# A minibinder interface on dimethyladenosine transferase

A helical tryptophan, with a second one a turn away, marked the site on the target, dimethyladenosine transferase from Actinomycetes. All structures and outcomes were computed, and none was measured in a laboratory.

Target sequence: MPSAPRPLRISRDIIVAAPPSAVFSVLANPHRHTDFDGSGTVRNTVWGPDRLGMDDTFKTAMKLFGVHYKIVNTVVEFEADRRIAWCHPGKHRWRYELEEVDGGTRVTETCDFSTSPVRGLLMRTPWPRWNAEGIEKTLPRLKALVENGS

Starting 64-residue minibinder: QEFDILLKLFSKDPEMRELYEKAYEDIRERLKEDDDDDVDEEEVGFMALYAAGIIYLTKKISKD

Binder helix 3 initially met that tryptophan, target W127, through M47, Y50 and A51, and continued toward target Y69 and I71. Binder helix 2 lay against target F65 and the second tryptophan, W130. Each variant was made from and compared with the best design so far, called the reference. All mutations were in the binder.

## The strands around target V67 and Y69

Predicted binding after K22R/T58N was on par with that of the starting design, which remained the reference. In helix 2, R22 kept the lysine's contact with target V67 but not G66. In helix 3, N58 touched target I71 but no longer Y69. The lost contacts appeared dispensable in this combination.

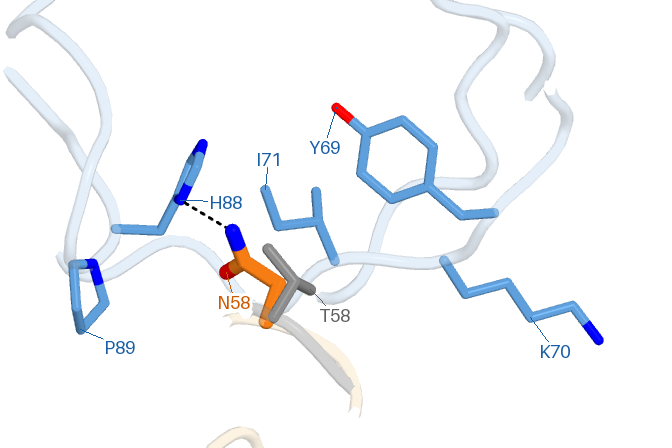
T58N near target Y69 and I71, with the old side chain gray, the new one orange and target residues blue. Dashes in these pictures mark polar contacts in a single prediction; some don't hold up in repeat predictions, and the text doesn't count them.

I27V/I54H boosted predicted binding and was carried forward. In helix 3, I54 had only grazed target H88, whereas histidine packed against target Y69 and hydrogen-bonded to it. In helix 2, the smaller V27 kept target F65 but lost W130. Elsewhere, binder D26 gained a hydrogen bond to the target G66 backbone, and binder Y50 lost one to target S116. A polar ring plausibly suited target Y69, although neither mutation was tested alone.

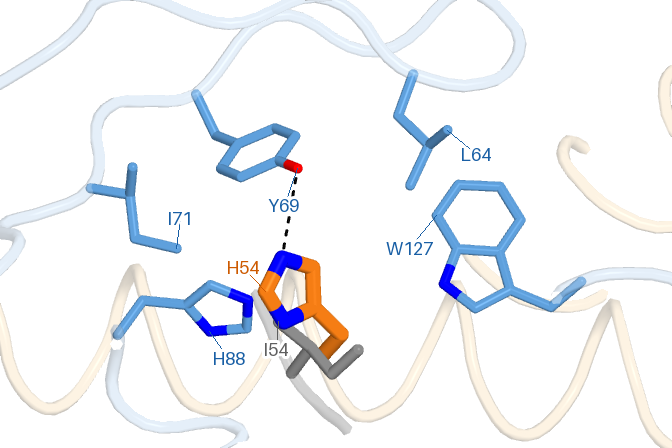
I54H among target Y69, I71 and H88.

When D26W/K63Y/D64E was introduced, modelled binding declined. In helix 2, W26 reached target L64, F65 and W130 but gave up the aspartate's bond to target G66, while binder V27 lost target F65. The indole may have displaced neighboring packing. Binder positions 63 and 64, at the C-terminus, went from glancing contacts to no steady ones.

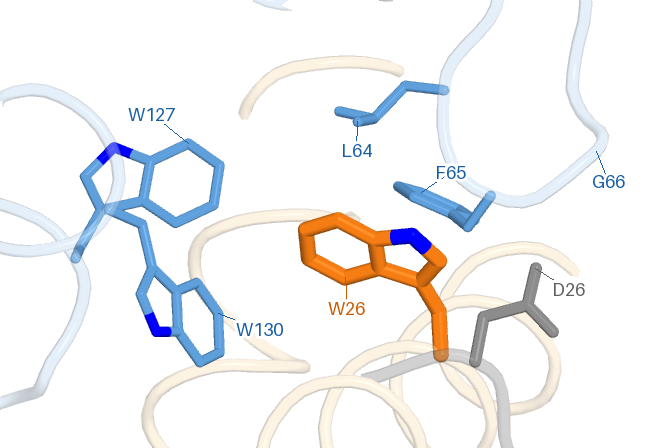
D26W beside target L64, F65, G66 and W130.

With D26R/I55Q, predicted affinity decreased sharply relative to the reference. The variant could not be placed reliably, so its contacts were unknown. Binder D26 had engaged target F65 and G66, and I55 in helix 3 had rested on target L64, V67 and Y69. Either the charge reversal or a polar amide on that hydrophobic patch could have been responsible.

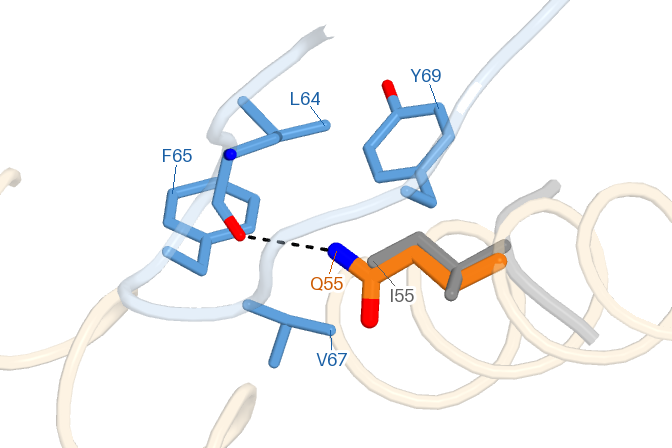
I55Q facing target L64, V67 and Y69.

## The surface from target L121 to E133

R30L/F46V was predicted to make the binder far inferior to the reference, and its position on the target became uncertain. R30 in helix 2 had lain against target W130 and formed a salt bridge with target E133, which leucine could not reproduce. F46 in helix 3 had covered target L121 and R124. This pairing did not separate the two effects.

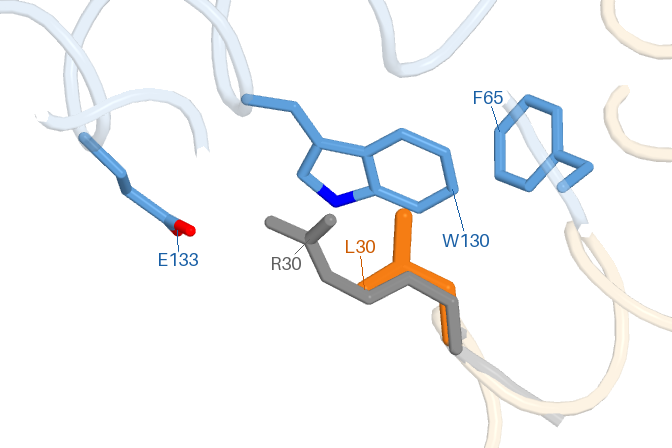
R30L, laid onto the earlier design's pose, near target F65, W130 and E133.

Computed binding after F46A alone was comparable to that of the reference, which was retained. Alanine lost target L121 but still touched R124, and binder E43 gained a salt bridge with target R129. The ring thus seemed unnecessary, pointing toward R30L as the likelier cause of the preceding drop, although valine need not behave like alanine.

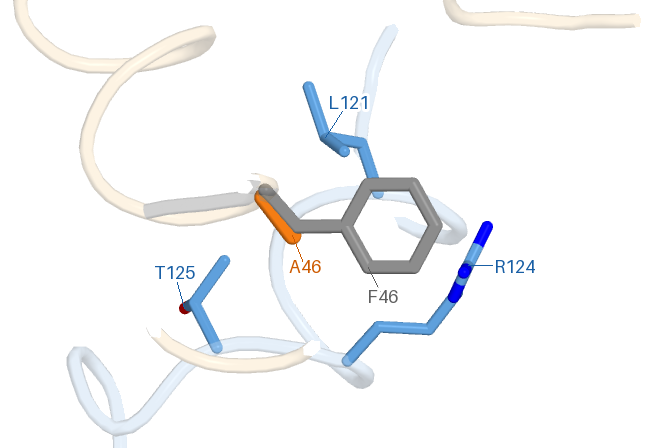
F46A beside target L121, R124 and T125.

V27L/M47W/A51I greatly reduced predicted binding and left no dependable model of the complex. All three original residues had touched target F65, and binder M47 had also fitted against target T125, P126, W127 and W130. Because every mutation added bulk, crowding at the center of the interface was a reasonable explanation.

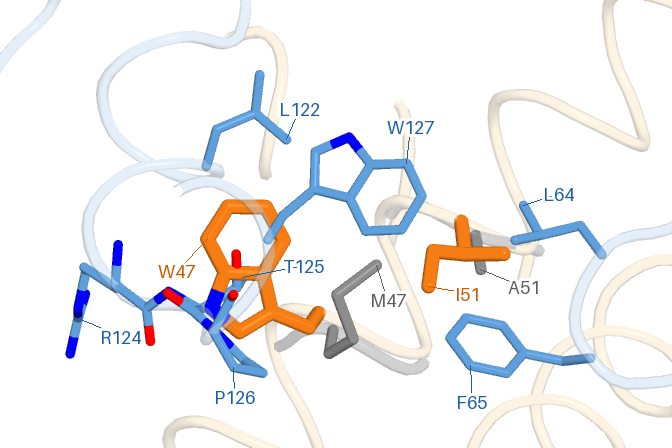
M47W and A51I, laid onto the earlier design's pose, near target F65, P126 and W127.

When E42S was introduced into helix 3, predicted binding declined steeply, and no clear binding mode emerged. The glutamate had formed a salt bridge with target R124, for which serine lacked both charge and reach. As the only mutation, it suggested that an acid mattered at this position.

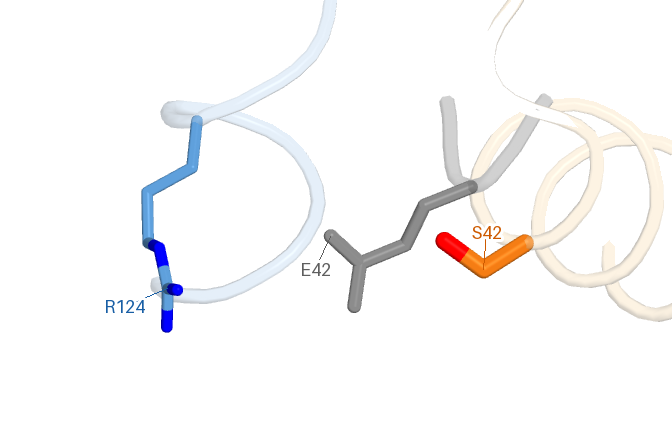
E42S opposite target R124.

With E2M/D26G/Y50L, predicted affinity increased, and the variant became the reference. In helix 1, M2 touched target V118, where glutamate had also reached P117. Binder G26 lost the hydrogen bond to target G66 and only brushed F65. In helix 3, L50 traded the tyrosine's contacts with target V118, L122 and W127 for L121. Binder A51 now met target W127, and binder R30 met target F65. Smaller side chains may have let the helices settle differently, but no single mutation could be credited.

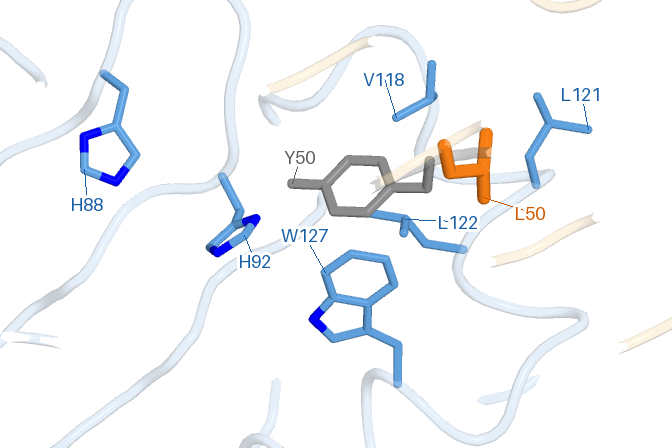
Y50L among target V118, L121, L122 and W127.

## Around target F65, W127 and W130

R30N/D34R/I55T was predicted to leave the binder far inferior to the reference, with no trustworthy placement. In helix 2, R30 and D34 had formed salt bridges with target E133 and R129, respectively, and both had touched target W130. The mutations removed one charge and reversed the other, while binder T55 offered less hydrophobic surface to target V67 and Y69. Any of these changes could have contributed.

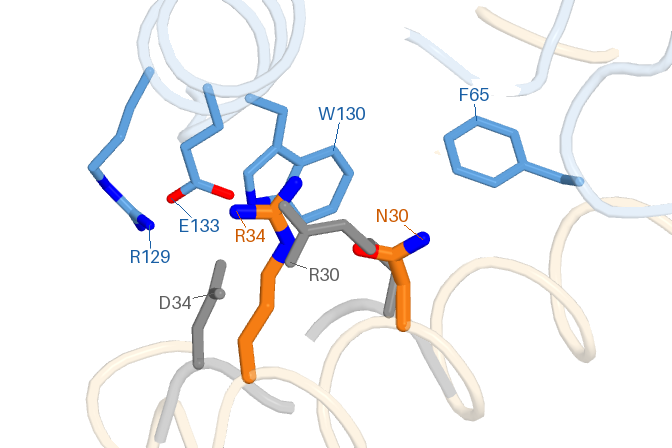
D34R and R30N, laid onto the earlier design's pose, near target R129, W130 and E133.

Predicted binding after R30K was level with that of the reference, so arginine stayed. Lysine preserved the packing against target F65 and W130 without the salt bridge to E133. A long, positively charged side chain may therefore have mattered more than that particular bridge, consistent with the losses in variants carrying leucine or asparagine there.

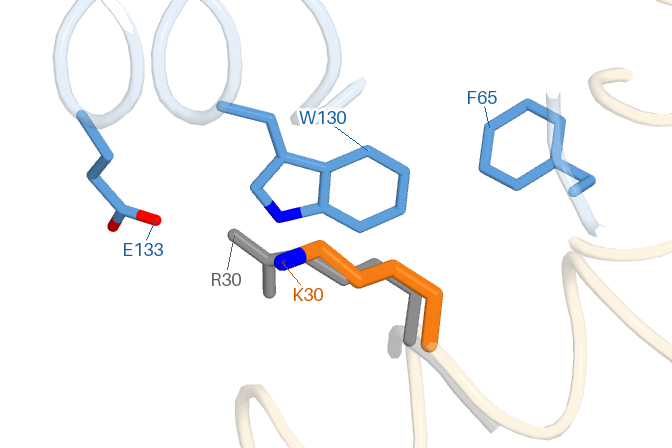
R30K beside target F65, W130 and E133.

G26I/L50A reduced modelled binding. Binder I26 packed against target F65, which glycine had scarcely reached, and binder A50 kept target L121 while adding W127. However, binder R30 lost target F65, and binder D34 lost its packing against target W130. Bulk at position 26 may have disturbed helix 2, or alanine may have filled the leucine's space poorly.

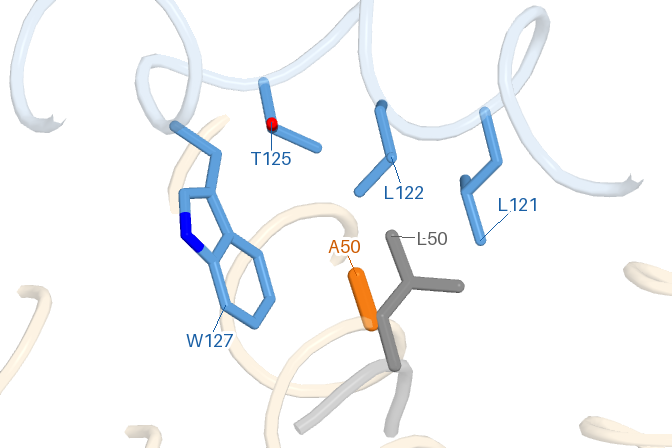
L50A near target L121, L122 and W127.

When M47G was introduced into helix 3, predicted binding improved, giving a new reference. Methionine had contacted target T125, P126, W127 and W130, whereas glycine made a hydrogen bond to W127 through its own backbone. Binder V27 gained target W130 and binder E43 gained target T125, although binder R30 and A51 lost target F65. Glycine usually destabilizes a helix, but here it probably allowed a closer approach to the tryptophan.

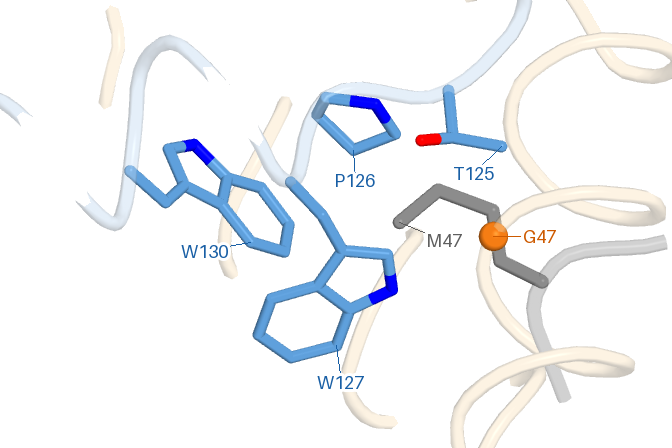
M47G against target T125, P126, W127 and W130.

## From the end of binder helix 3 to the tryptophans

With S62A, computed affinity matched that of the reference, and serine was kept. Neither side chain, near the end of helix 3, touched the target consistently, which probably explained the tolerance. Binder H54 picked up a contact with target K91 without evident benefit.

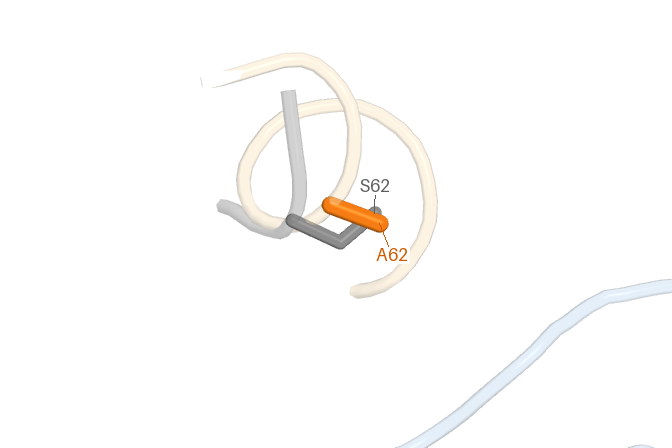
S62A, with no target residue close enough to be drawn.

A23L/D34W/K59T was predicted to make the binder inferior to the reference. In helix 2, L23 reached target L64, F65 and V67, where alanine had only skimmed F65. Binder W34, however, lost the aspartate's hydrogen bond to target W130 and made only slight contact with E133. In helix 3, T59 retained little of the lysine's contact with target Y69, and the neighboring T58 lost Y69 too. These losses may have outweighed the added packing.

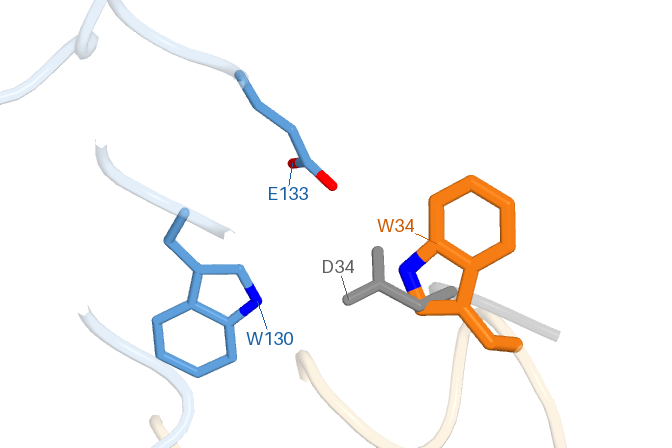
D34W near target W130 and E133.

Modelled binding after L19Y/E43S/T58F was worse than that of the reference. In helix 2, Y19 kept the leucine's contact with target V67. Binder F58 retained target Y69 and I71 and extended to H88 and P89. Binder S43 hydrogen-bonded to the target R124 backbone but gave up the glutamate's salt bridge with R129 and its packing against T125 and P126. Losing that acid was a plausible cost, although either new ring could also have contributed.

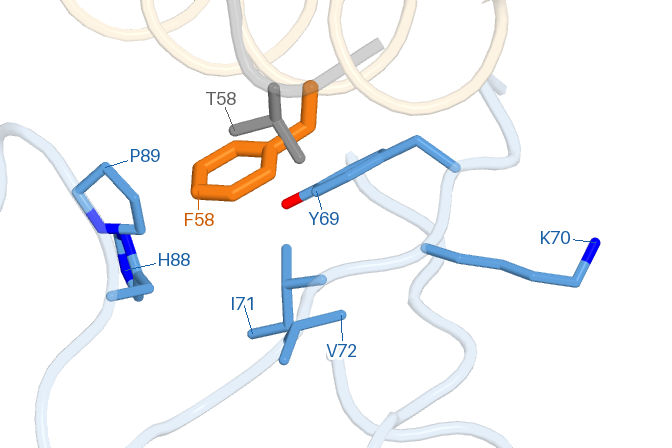
T58F among target Y69, I71, H88 and P89.

G26V/G47N/A51M sharply reduced predicted binding, and the arrangement of the complex was unresolved. In the reference, binder G26 had grazed target F65, while binder G47 and A51 had sat against target W127. Enlarging all three may have blocked that close approach. The earlier tolerance of methionine at position 47 suggested that size there was not the whole explanation.

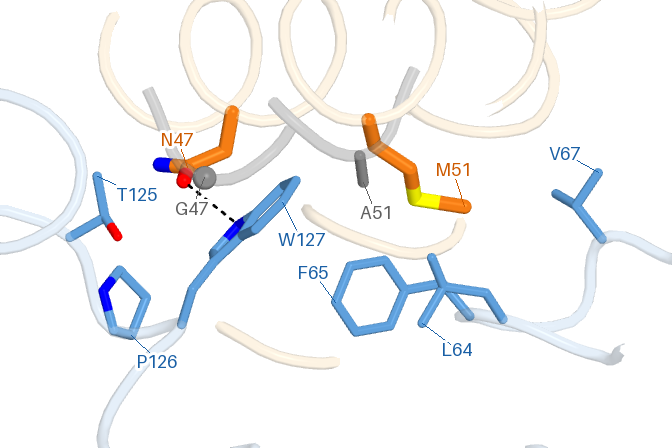
A51M and G47N near target F65, P126 and W127.

When T58S was introduced, predicted binding held steady, and the reference was unchanged. Lacking the threonine's methyl group, serine kept target Y69 but lost I71. Together with the earlier variant carrying asparagine, this suggested that binder position 58 accepted several small polar side chains.

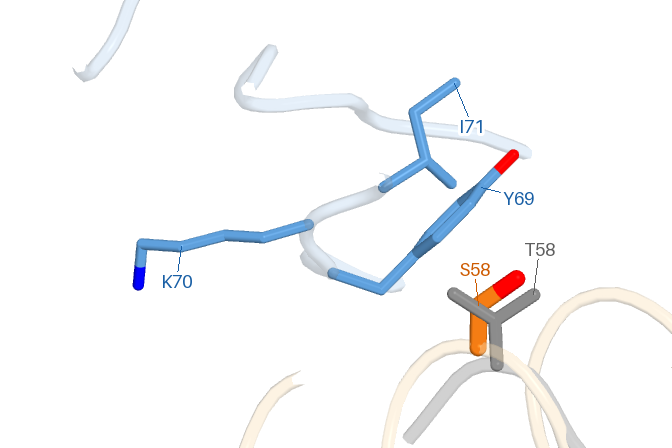
T58S beside target Y69, K70 and I71.

## The interface as a whole

The best design combined I27V/I54H, E2M/D26G/Y50L and M47G. It was predicted to bind far better than the starting design, and its interface was modelled with confidence.

Final sequence: QMFDILLKLFSKDPEMRELYEKAYEGVRERLKEDDDDDVDEEEVGFGALLAAGHIYLTKKISKD

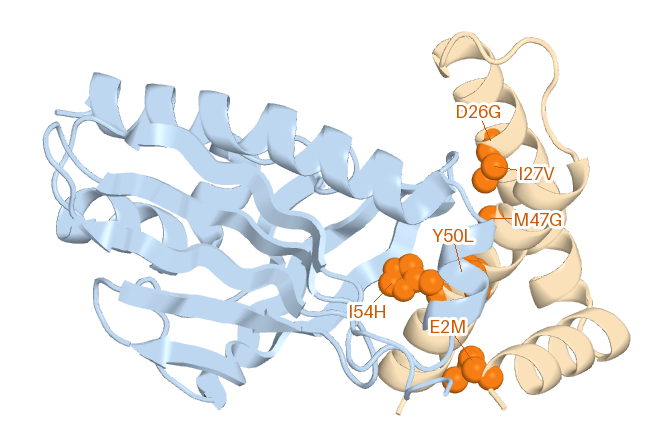
The whole final complex, with the target pale blue, the binder pale orange and the side chains that differ from the start as orange spheres.

At the center, the predictions favored small binder residues against target W127: glycine at 47, with its backbone hydrogen bond, and alanine at 51. Around them they favored medium-sized hydrophobic side chains, with binder V27 on target F65 and W130, binder L50 on target V118, L121 and L122, and binder I55 on target L64, V67 and Y69. A hydrogen-bonding ring at binder position 54 appeared to suit target Y69. Except for glycine at 47, these preferences were inferred from combined mutations.

At the rim, the predictions favored acids at binder positions 42 and 43, toward target R124 and R129, a long basic residue at 30 against target W130, and aspartate at 34 to hydrogen-bond to that tryptophan. Binder positions 46, 58 and 62 tolerated smaller residues. The predictions disfavored replacing the acid at 42 with serine, as well as combinations that added bulk at 26 or 51, placed a polar residue at 55, or removed or reversed the charges at 30, 34 or 43.